Student: The target is an Ig-like domain of mouse striated muscle-specific serine/threonine-protein kinase: PRFESIMEDVEVGPGETARFAVVVEGKPLPDIMWYKDEVLLAESNHVSFVYEENECSLVLLSAGSQDGGVYTCTARNLAGEVSCKAELS

The starting binder is a nanobody: QVQLVESGGGLVQPGGSLRLSCAASGFNFSHYLMNWVRQPPGKGLEWVSGINSNGSMKTYADSVEGRFTIIRDNDKKMVYLQMTSLKTEDTAVYYCARYSHTGTTVEFAHEGQGTQVTVSS

This is the structural model for those sequences.
């Protein structure tokens, strides 16, 4: 797999929505995993994974100071894996 | 327990159409990327198509692009493969599968019996 577009650092104010987005390609279709500070994320009322066409997004609703850190997107299939990172501040 | 049950296969003539179905249970289906893979007679598994968790991303092997369509229904926990313009080389047992991640390796986890598709005049 490879990224056609990587995510960039994000700054948001308290209570605002933060969004990280990537565009991913690969055959077989890569599985997408999201991490914060090297810990795998799961969807919740606060964390949402949004997929539209080739774009994969991590959305943090109502961001607070506890959400600051380094976020990683990993794309993986049988051919290998690739990752990119960005910081939320 | 995870279950994947394939159906819809059969004998068709070249140029014909079939729709394969895969019924899933025992896992949170709507959170998983799903694949169709096939095993031609005397050969190993070959990836056919994949669809992400909400259906917004679909990909196809070059050999089937333009002829096959992958569809999912998360409410019914179903994934489908609509096949058209079938060729003799499409003859295979077809399986639906999830990725299985073991350490740094990825494999297809196909747990069903598969469904036989035979394209012959």
């Amino acid at each position: 797999p490879r990224f056609e577009s990587i995510m960039e650092d994000v700054e948001v104010g308290p209570g605002e929505t933060a969004r990280f987005a990537v565009v991913v390609e690969g055959k077989p279709l890569p599985d997408i995993m999201w991490y914060k500070d090297e810990v795998l994320l799961a969807e919740s009322n606060h964390v949402s994974f949004v997929y539209e066409e080739n774009e994969c997004s991590l959305v943090l609703l109502s961001a607070g100071s506890q959400d600051g850190g380094v976020y990683t997107c990993t794309a993986r299939n049988l051919a290998g894996e690739v990752s990119c990172k960005a910081e939320l501040s | 327990q995870v279950q994947l049950v394939e159906s819809g296969g059969g004998l068709v003539q070249p140029g014909g159409s079939l729709r394969l179905s895969c019924a899933a249970s025992g896992f949170n289906f709507s959170h998983y990327l799903m694949n169709w893979v096939r095993q031609p007679p005397g050969k190993g598994l070959e990836w056919v198509s994949g669809i992400n968790s909400n259906g917004s991303m679909k990909t196809y092997a070059d050999s089937v692009e333009g002829r096959f369509t992958i569809i999912r229904d998360n409410d019914k926990k179903m994934v489908y493969l609509q096949m058209t313009s079938l060729k003799t080389e499409d003859t295979a047992v077809y399986y639906c599968a999830r990725y299985s991640h073991t350490g740094t390796t990825v494999e297809f986890a196909h747990e069903g019996q598969g469904t036989q598709v035979t394209v012959s005049s």

Where do they meet?

Tutor: Every structure and binding verdict here is computed, not measured. Numbering runs sequentially along each chain, with no antibody scheme. The site spans target K27 to M33, Y51 to C56 and R76 to E81. Binder L33, M57, T59 and Y99 surround target L29, while binder D62 and E65 form salt bridges with target K27.

Student: Binder N52 only grazes target L29 and Y51. Is N52->Y a gain or a loss for binding?

Tutor: A predicted loss, so the parent sequence, our best so far, stays. The variant has no reliable pose; perhaps the ring is hard to accommodate in these surroundings.

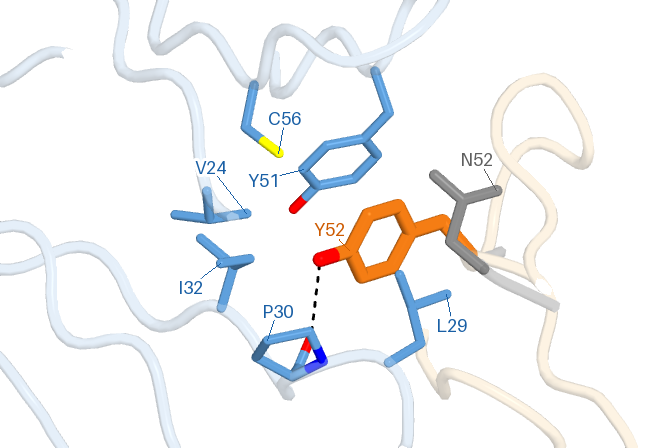
N52->Y near target L29, P30, I32 and Y51, with the old side chain gray, the new one orange and target residues blue. The close-ups each come from a single predicted structure, whose polar contacts are dashed; the text follows the consensus of the predictions, so the two can differ.

Student: Binder L33 rests against target L29. Rate L33->I as positive, negative or null for affinity.

Tutor: Negative, the prediction says, with no dependable pose. Isoleucine is just as greasy but branches nearer the backbone, so shape probably matters here.

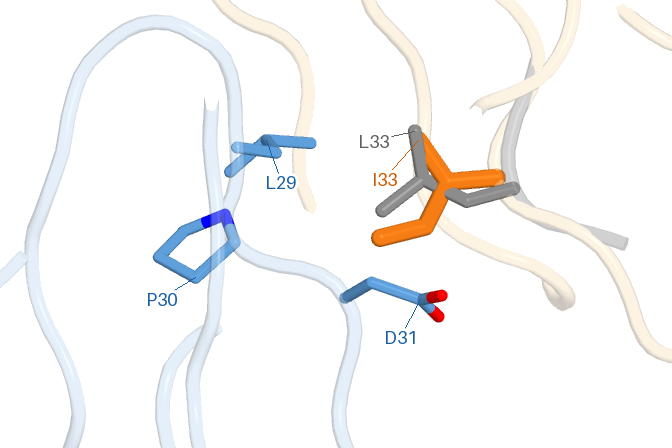
L33->I beside target L29, P30 and D31.

Student: Binder S56 hydrogen-bonds to target Y51's backbone and touches E52. Binder H101 bonds to target D31 and R76, and binder G103's backbone also bonds to that arginine. Do S56->H, H101->K and G103->W together favour binding?

Tutor: They strongly disfavour predicted binding, and placement becomes uncertain. Lysine might repel target R76, or tryptophan crowd it, but no single swap can be blamed.

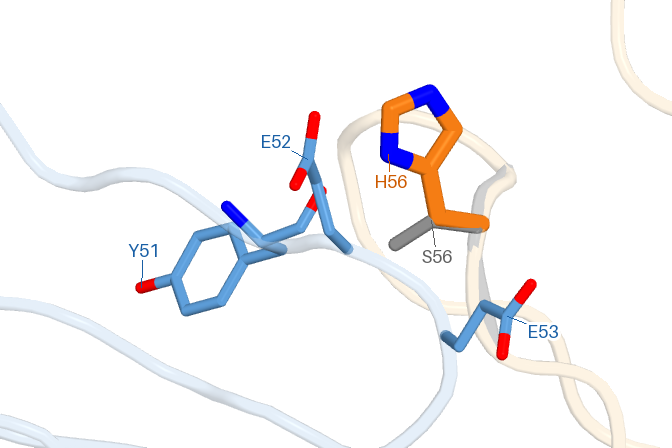
S56->H, laid onto the parent's pose, near target Y51, E52 and E53.

Student: Binder Y99 hydrogen-bonds to target L29's backbone and lies against target L29, D31 and L78. With Y99->I, does the binder hold on differently?

Tutor: Yes, its modelled hold is far weaker, with no trustworthy pose. Isoleucine lacks both the ring and the hydroxyl, so it probably cannot bridge those residues.

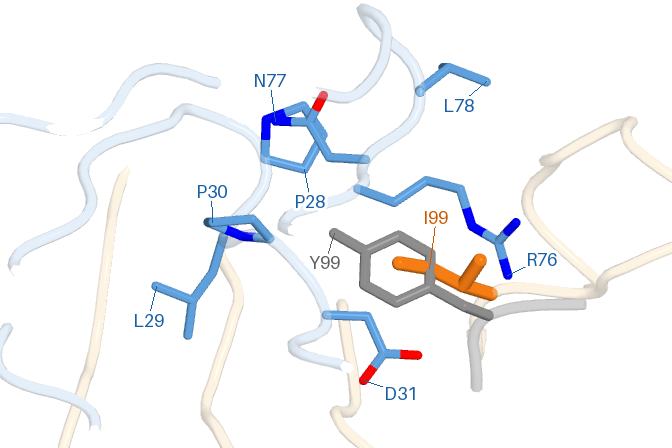
Y99->I among target L29, D31 and L78.

Student: Binder N28 makes no lasting target contact. Is N28->T a gain or a loss?

Tutor: A predicted gain, and it enters the parent sequence. T28 makes no lasting contact either, so the contacts don't explain the improvement.

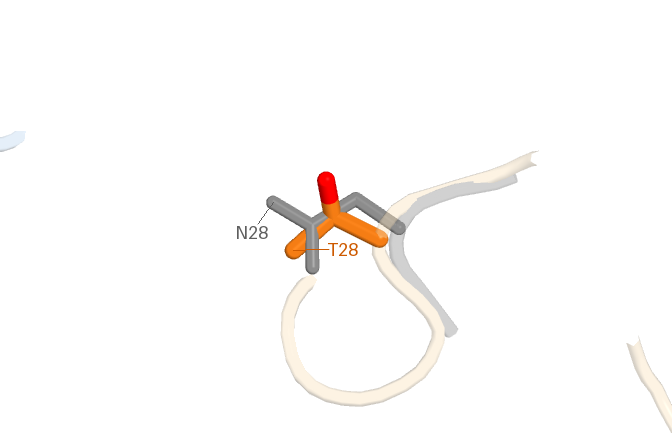
N28->T, with no target residue close enough to draw.

Student: In this new parent, binder N52 still skims target L29 and Y51. How does N52->Y rate now?

Tutor: Strongly negative for computed affinity, again without a reliable pose. T28 apparently does nothing to help accommodate the ring.

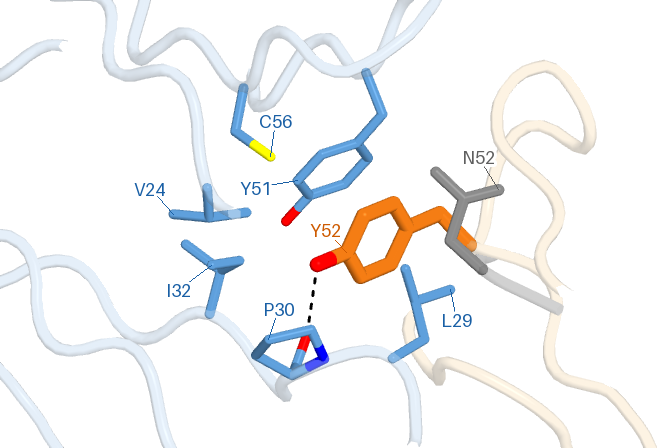
N52->Y near target L29, P30, I32 and Y51.

Student: Binder N54 hydrogen-bonds to target Y51's backbone. Comment on whether N54->F favours binding.

Tutor: It heavily disfavours binding in the prediction, leaving the pose unresolved. Phenylalanine's side chain cannot make that bond, and exposed backbone probably prefers a small polar partner.

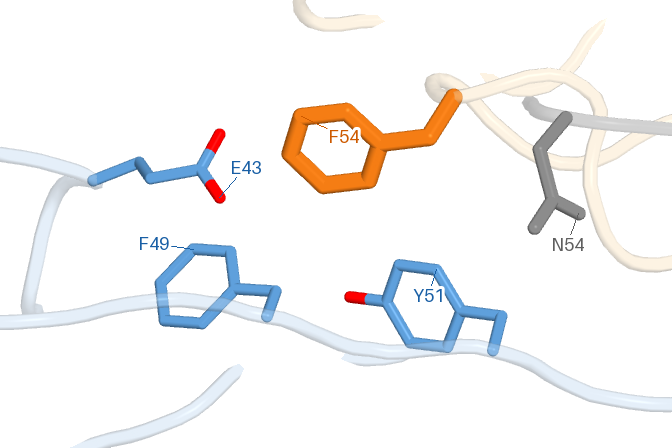
N54->F near target E43, F49 and Y51.

Student: Binder L33 touches target L29, and binder N54 and Y99 bond to the backbone of target Y51 and L29, respectively. Do L33->Y, N54->F and Y99->F together change the hold?

Tutor: Yes, the expected hold is much poorer, and no convincing pose emerges. Two hydrogen-bonding groups vanish while position 33 grows. N54->F already does badly alone, so the other swaps cannot be judged separately.

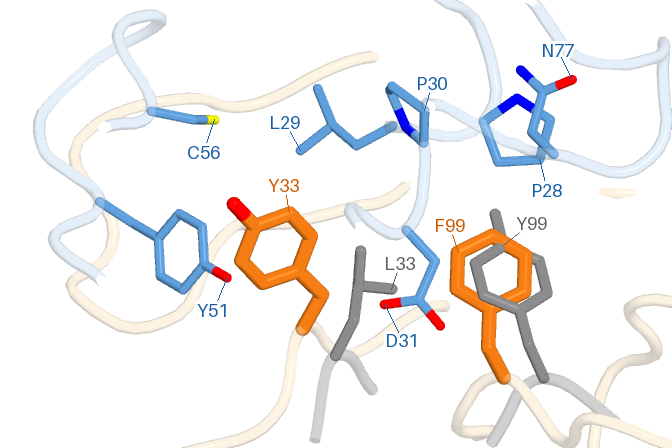
Y99->F and L33->Y around target P28, L29, P30 and D31.

Student: Binder S56 currently leans on target E52. Is S56->N a gain or a loss?

Tutor: A computed loss. N56 touches target Y51 and hydrogen-bonds to its backbone, but the E52 contact goes, as does the parent's contact between binder H101 and target M33. The new bond may not repay that lost packing.

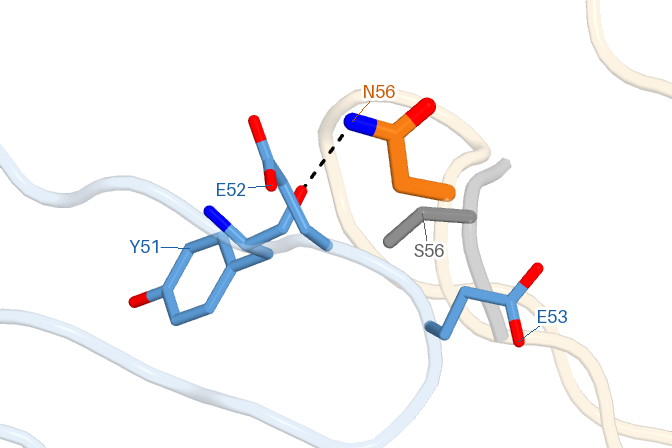
S56->N beside target Y51, E52 and E53.

Student: Binder G50 hardly reaches target L29. Rate G50->V for affinity.

Tutor: Sharply negative, as modelled, with no settled pose. Glycine's lack of a side chain may leave room that target L29 or neighbouring binder residues need.

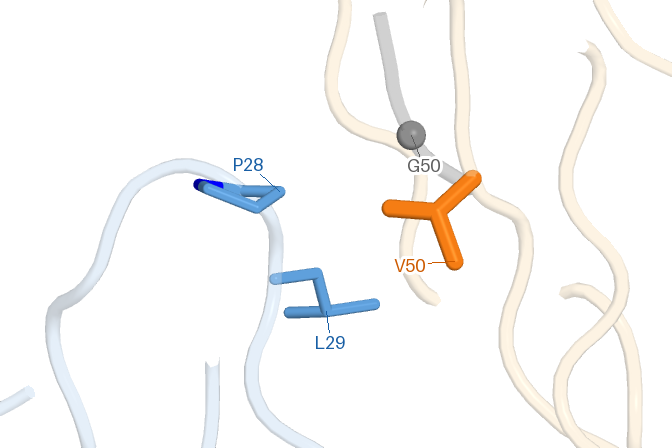
G50->V near target P28 and L29.

Student: Binder S53 brushes target Y51. Binder G103 bonds through its backbone to target R76, which binder T105 grazes. Do S53->K, G103->L and T105->I favour binding?

Tutor: They are predicted to disfavour it greatly, and the pose is uncertain. Both variants replacing G103 fare badly, which suggests that glycine matters, though neither isolates it.

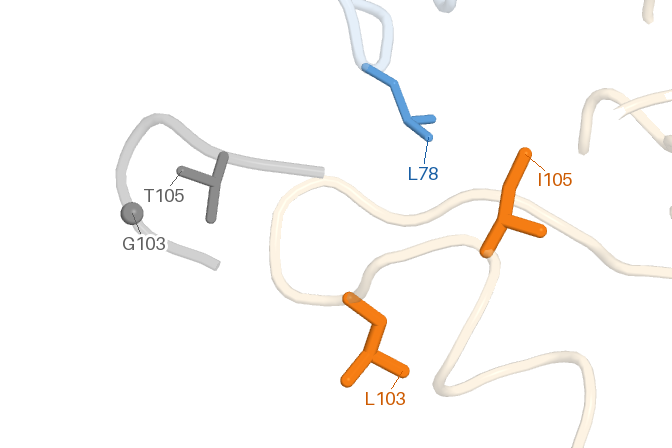
T105->I and G103->L, laid onto the parent's pose, near target L78.

Student: Binder H31 has only marginal contact with target E43. Does H31->K alter the hold?

Tutor: Yes, the binder is predicted to hold on better, and K31 joins the parent sequence. It has no persistent target contact. Longer-range attraction to target E43 is conceivable, but the contacts offer no explanation.

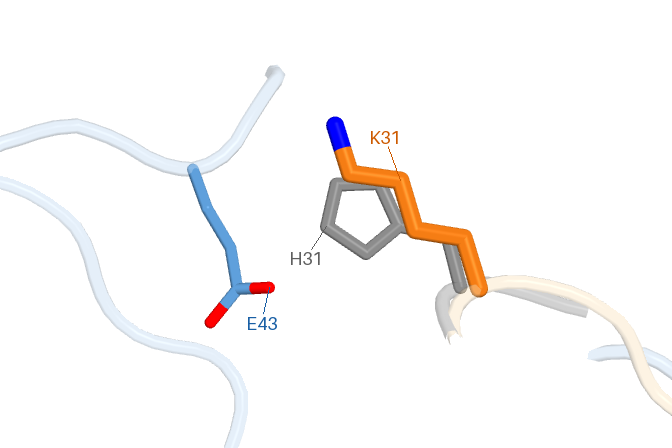
H31->K near target E43.

Student: Binder L33 still sits against target L29. Is L33->V a gain or a loss?

Tutor: A large predicted loss, without a credible pose. Valine branches early, like isoleucine, and is shorter, which suggests that this spot needs leucine's shape and reach.

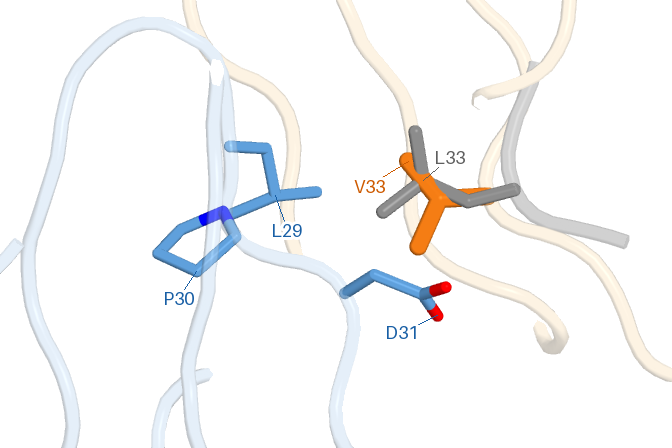
L33->V beside target L29, P30 and D31.

Student: Binder N52 grazes target L29 and Y51, binder T59 presses on that same leucine, and binder T102 has no stable contact. Rate N52->Y, T59->G and T102->R together.

Tutor: Positive for predicted affinity, and all three enter the parent sequence. Y52 nestles against target L29, P30, I32 and Y51 and hydrogen-bonds to P30's backbone. G59 only skims target L29, and R102 finds no steady partner.

Nearby, binder W47 gains contact with target L29, and binder M57 trades that leucine for target Y51. Binder S56 exchanges its contact with target E52 for a bond to Y51's backbone. Trimming position 59 may allow the repacking that tyrosine needs, but R102 and K31 are also new since the earlier N52->Y variants, so the credit cannot be assigned.

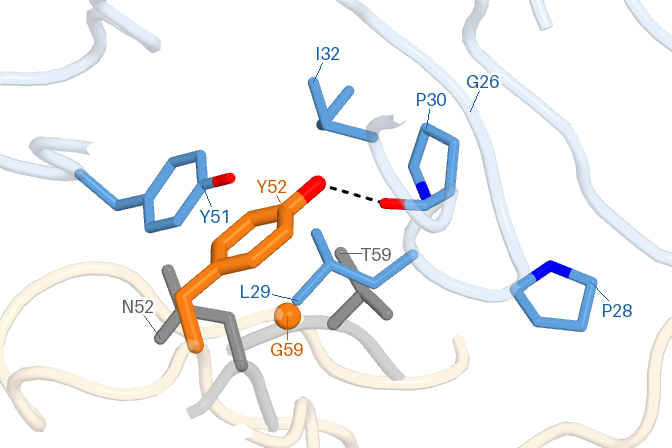
N52->Y and T59->G around target L29, P30, I32 and Y51.

Student: Binder T104 touches target E81, and their backbones share a hydrogen bond. Does T104->N favour or disfavour binding?

Tutor: Neither appreciably, by the prediction, so T104 stays. N104 keeps the contact without the backbone bond, suggesting that this bond contributes little.

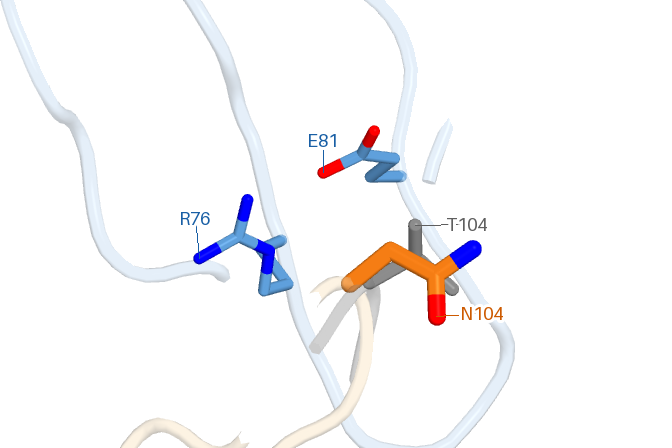
T104->N near target R76 and E81.

Student: Binder K58 just brushes target L29. Does K58->M change the hold?

Tutor: Not really; the computed hold is about the same, and K58 stays. M58 also only brushes that leucine, so its greasier side chain probably buries little. Binder S56 loses its bond to target Y51's backbone at no evident cost.

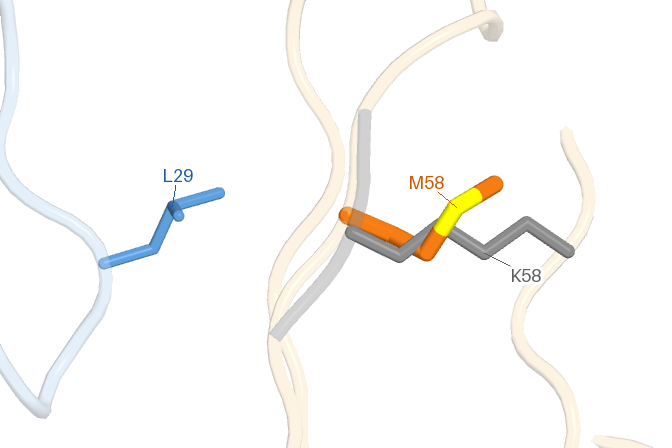
K58->M near target L29.

Student: Which design comes out best overall?

Tutor: The one carrying N28->T, H31->K, N52->Y, T59->G and T102->R. Its interface is confidently modelled, and its predicted binding is far better than the starting design's: QVQLVESGGGLVQPGGSLRLSCAASGFTFSKYLMNWVRQPPGKGLEWVSGIYSNGSMKGYADSVEGRFTIIRDNDKKMVYLQMTSLKTEDTAVYYCARYSHRGTTVEFAHEGQGTQVTVSS

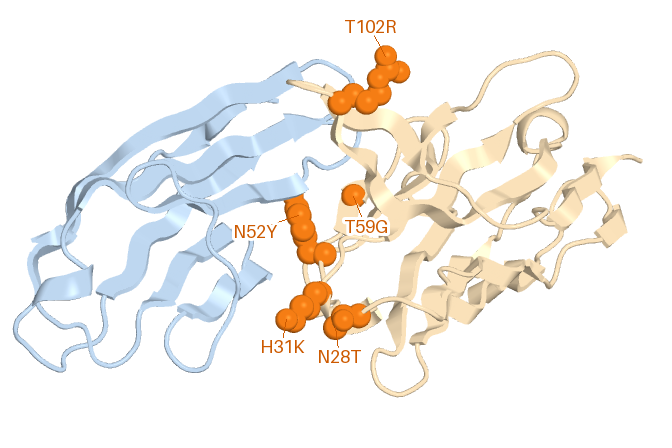
The whole final complex, with the target pale blue, the binder pale orange and side chains that differ from the start as orange spheres.

Student: What does this target want from a binder?

Tutor: The predictions favour a closely fitted hydrophobic surround for target P28 and L29: leucine at binder 33 and aromatics at 47, 99 and 108. Tyrosine at 52 extends that surface, but is favoured only in the design that also has G59, R102 and K31. Both binder Y52 and Y99 combine ring packing with a hydrogen bond to target backbone.

Around this core, the favoured design supplies polar partners: binder N54 and S56 for target Y51's backbone, acidic binder D62 and E65 for target K27, and binder H101 for target D31 and R76. Binder G103's backbone also meets that arginine, and binder V106 covers target R76 to L78. Binder T28 and K31 help without steady contacts, while positions 58 and 104 tolerate the swaps tried.

The predictions argue against early-branching side chains at binder 33, valine for G50, phenylalanine for N54, asparagine for S56, isoleucine for Y99 and, less certainly, bulk at 103. A swap that scores poorly alone may still suit the target once its neighbours change.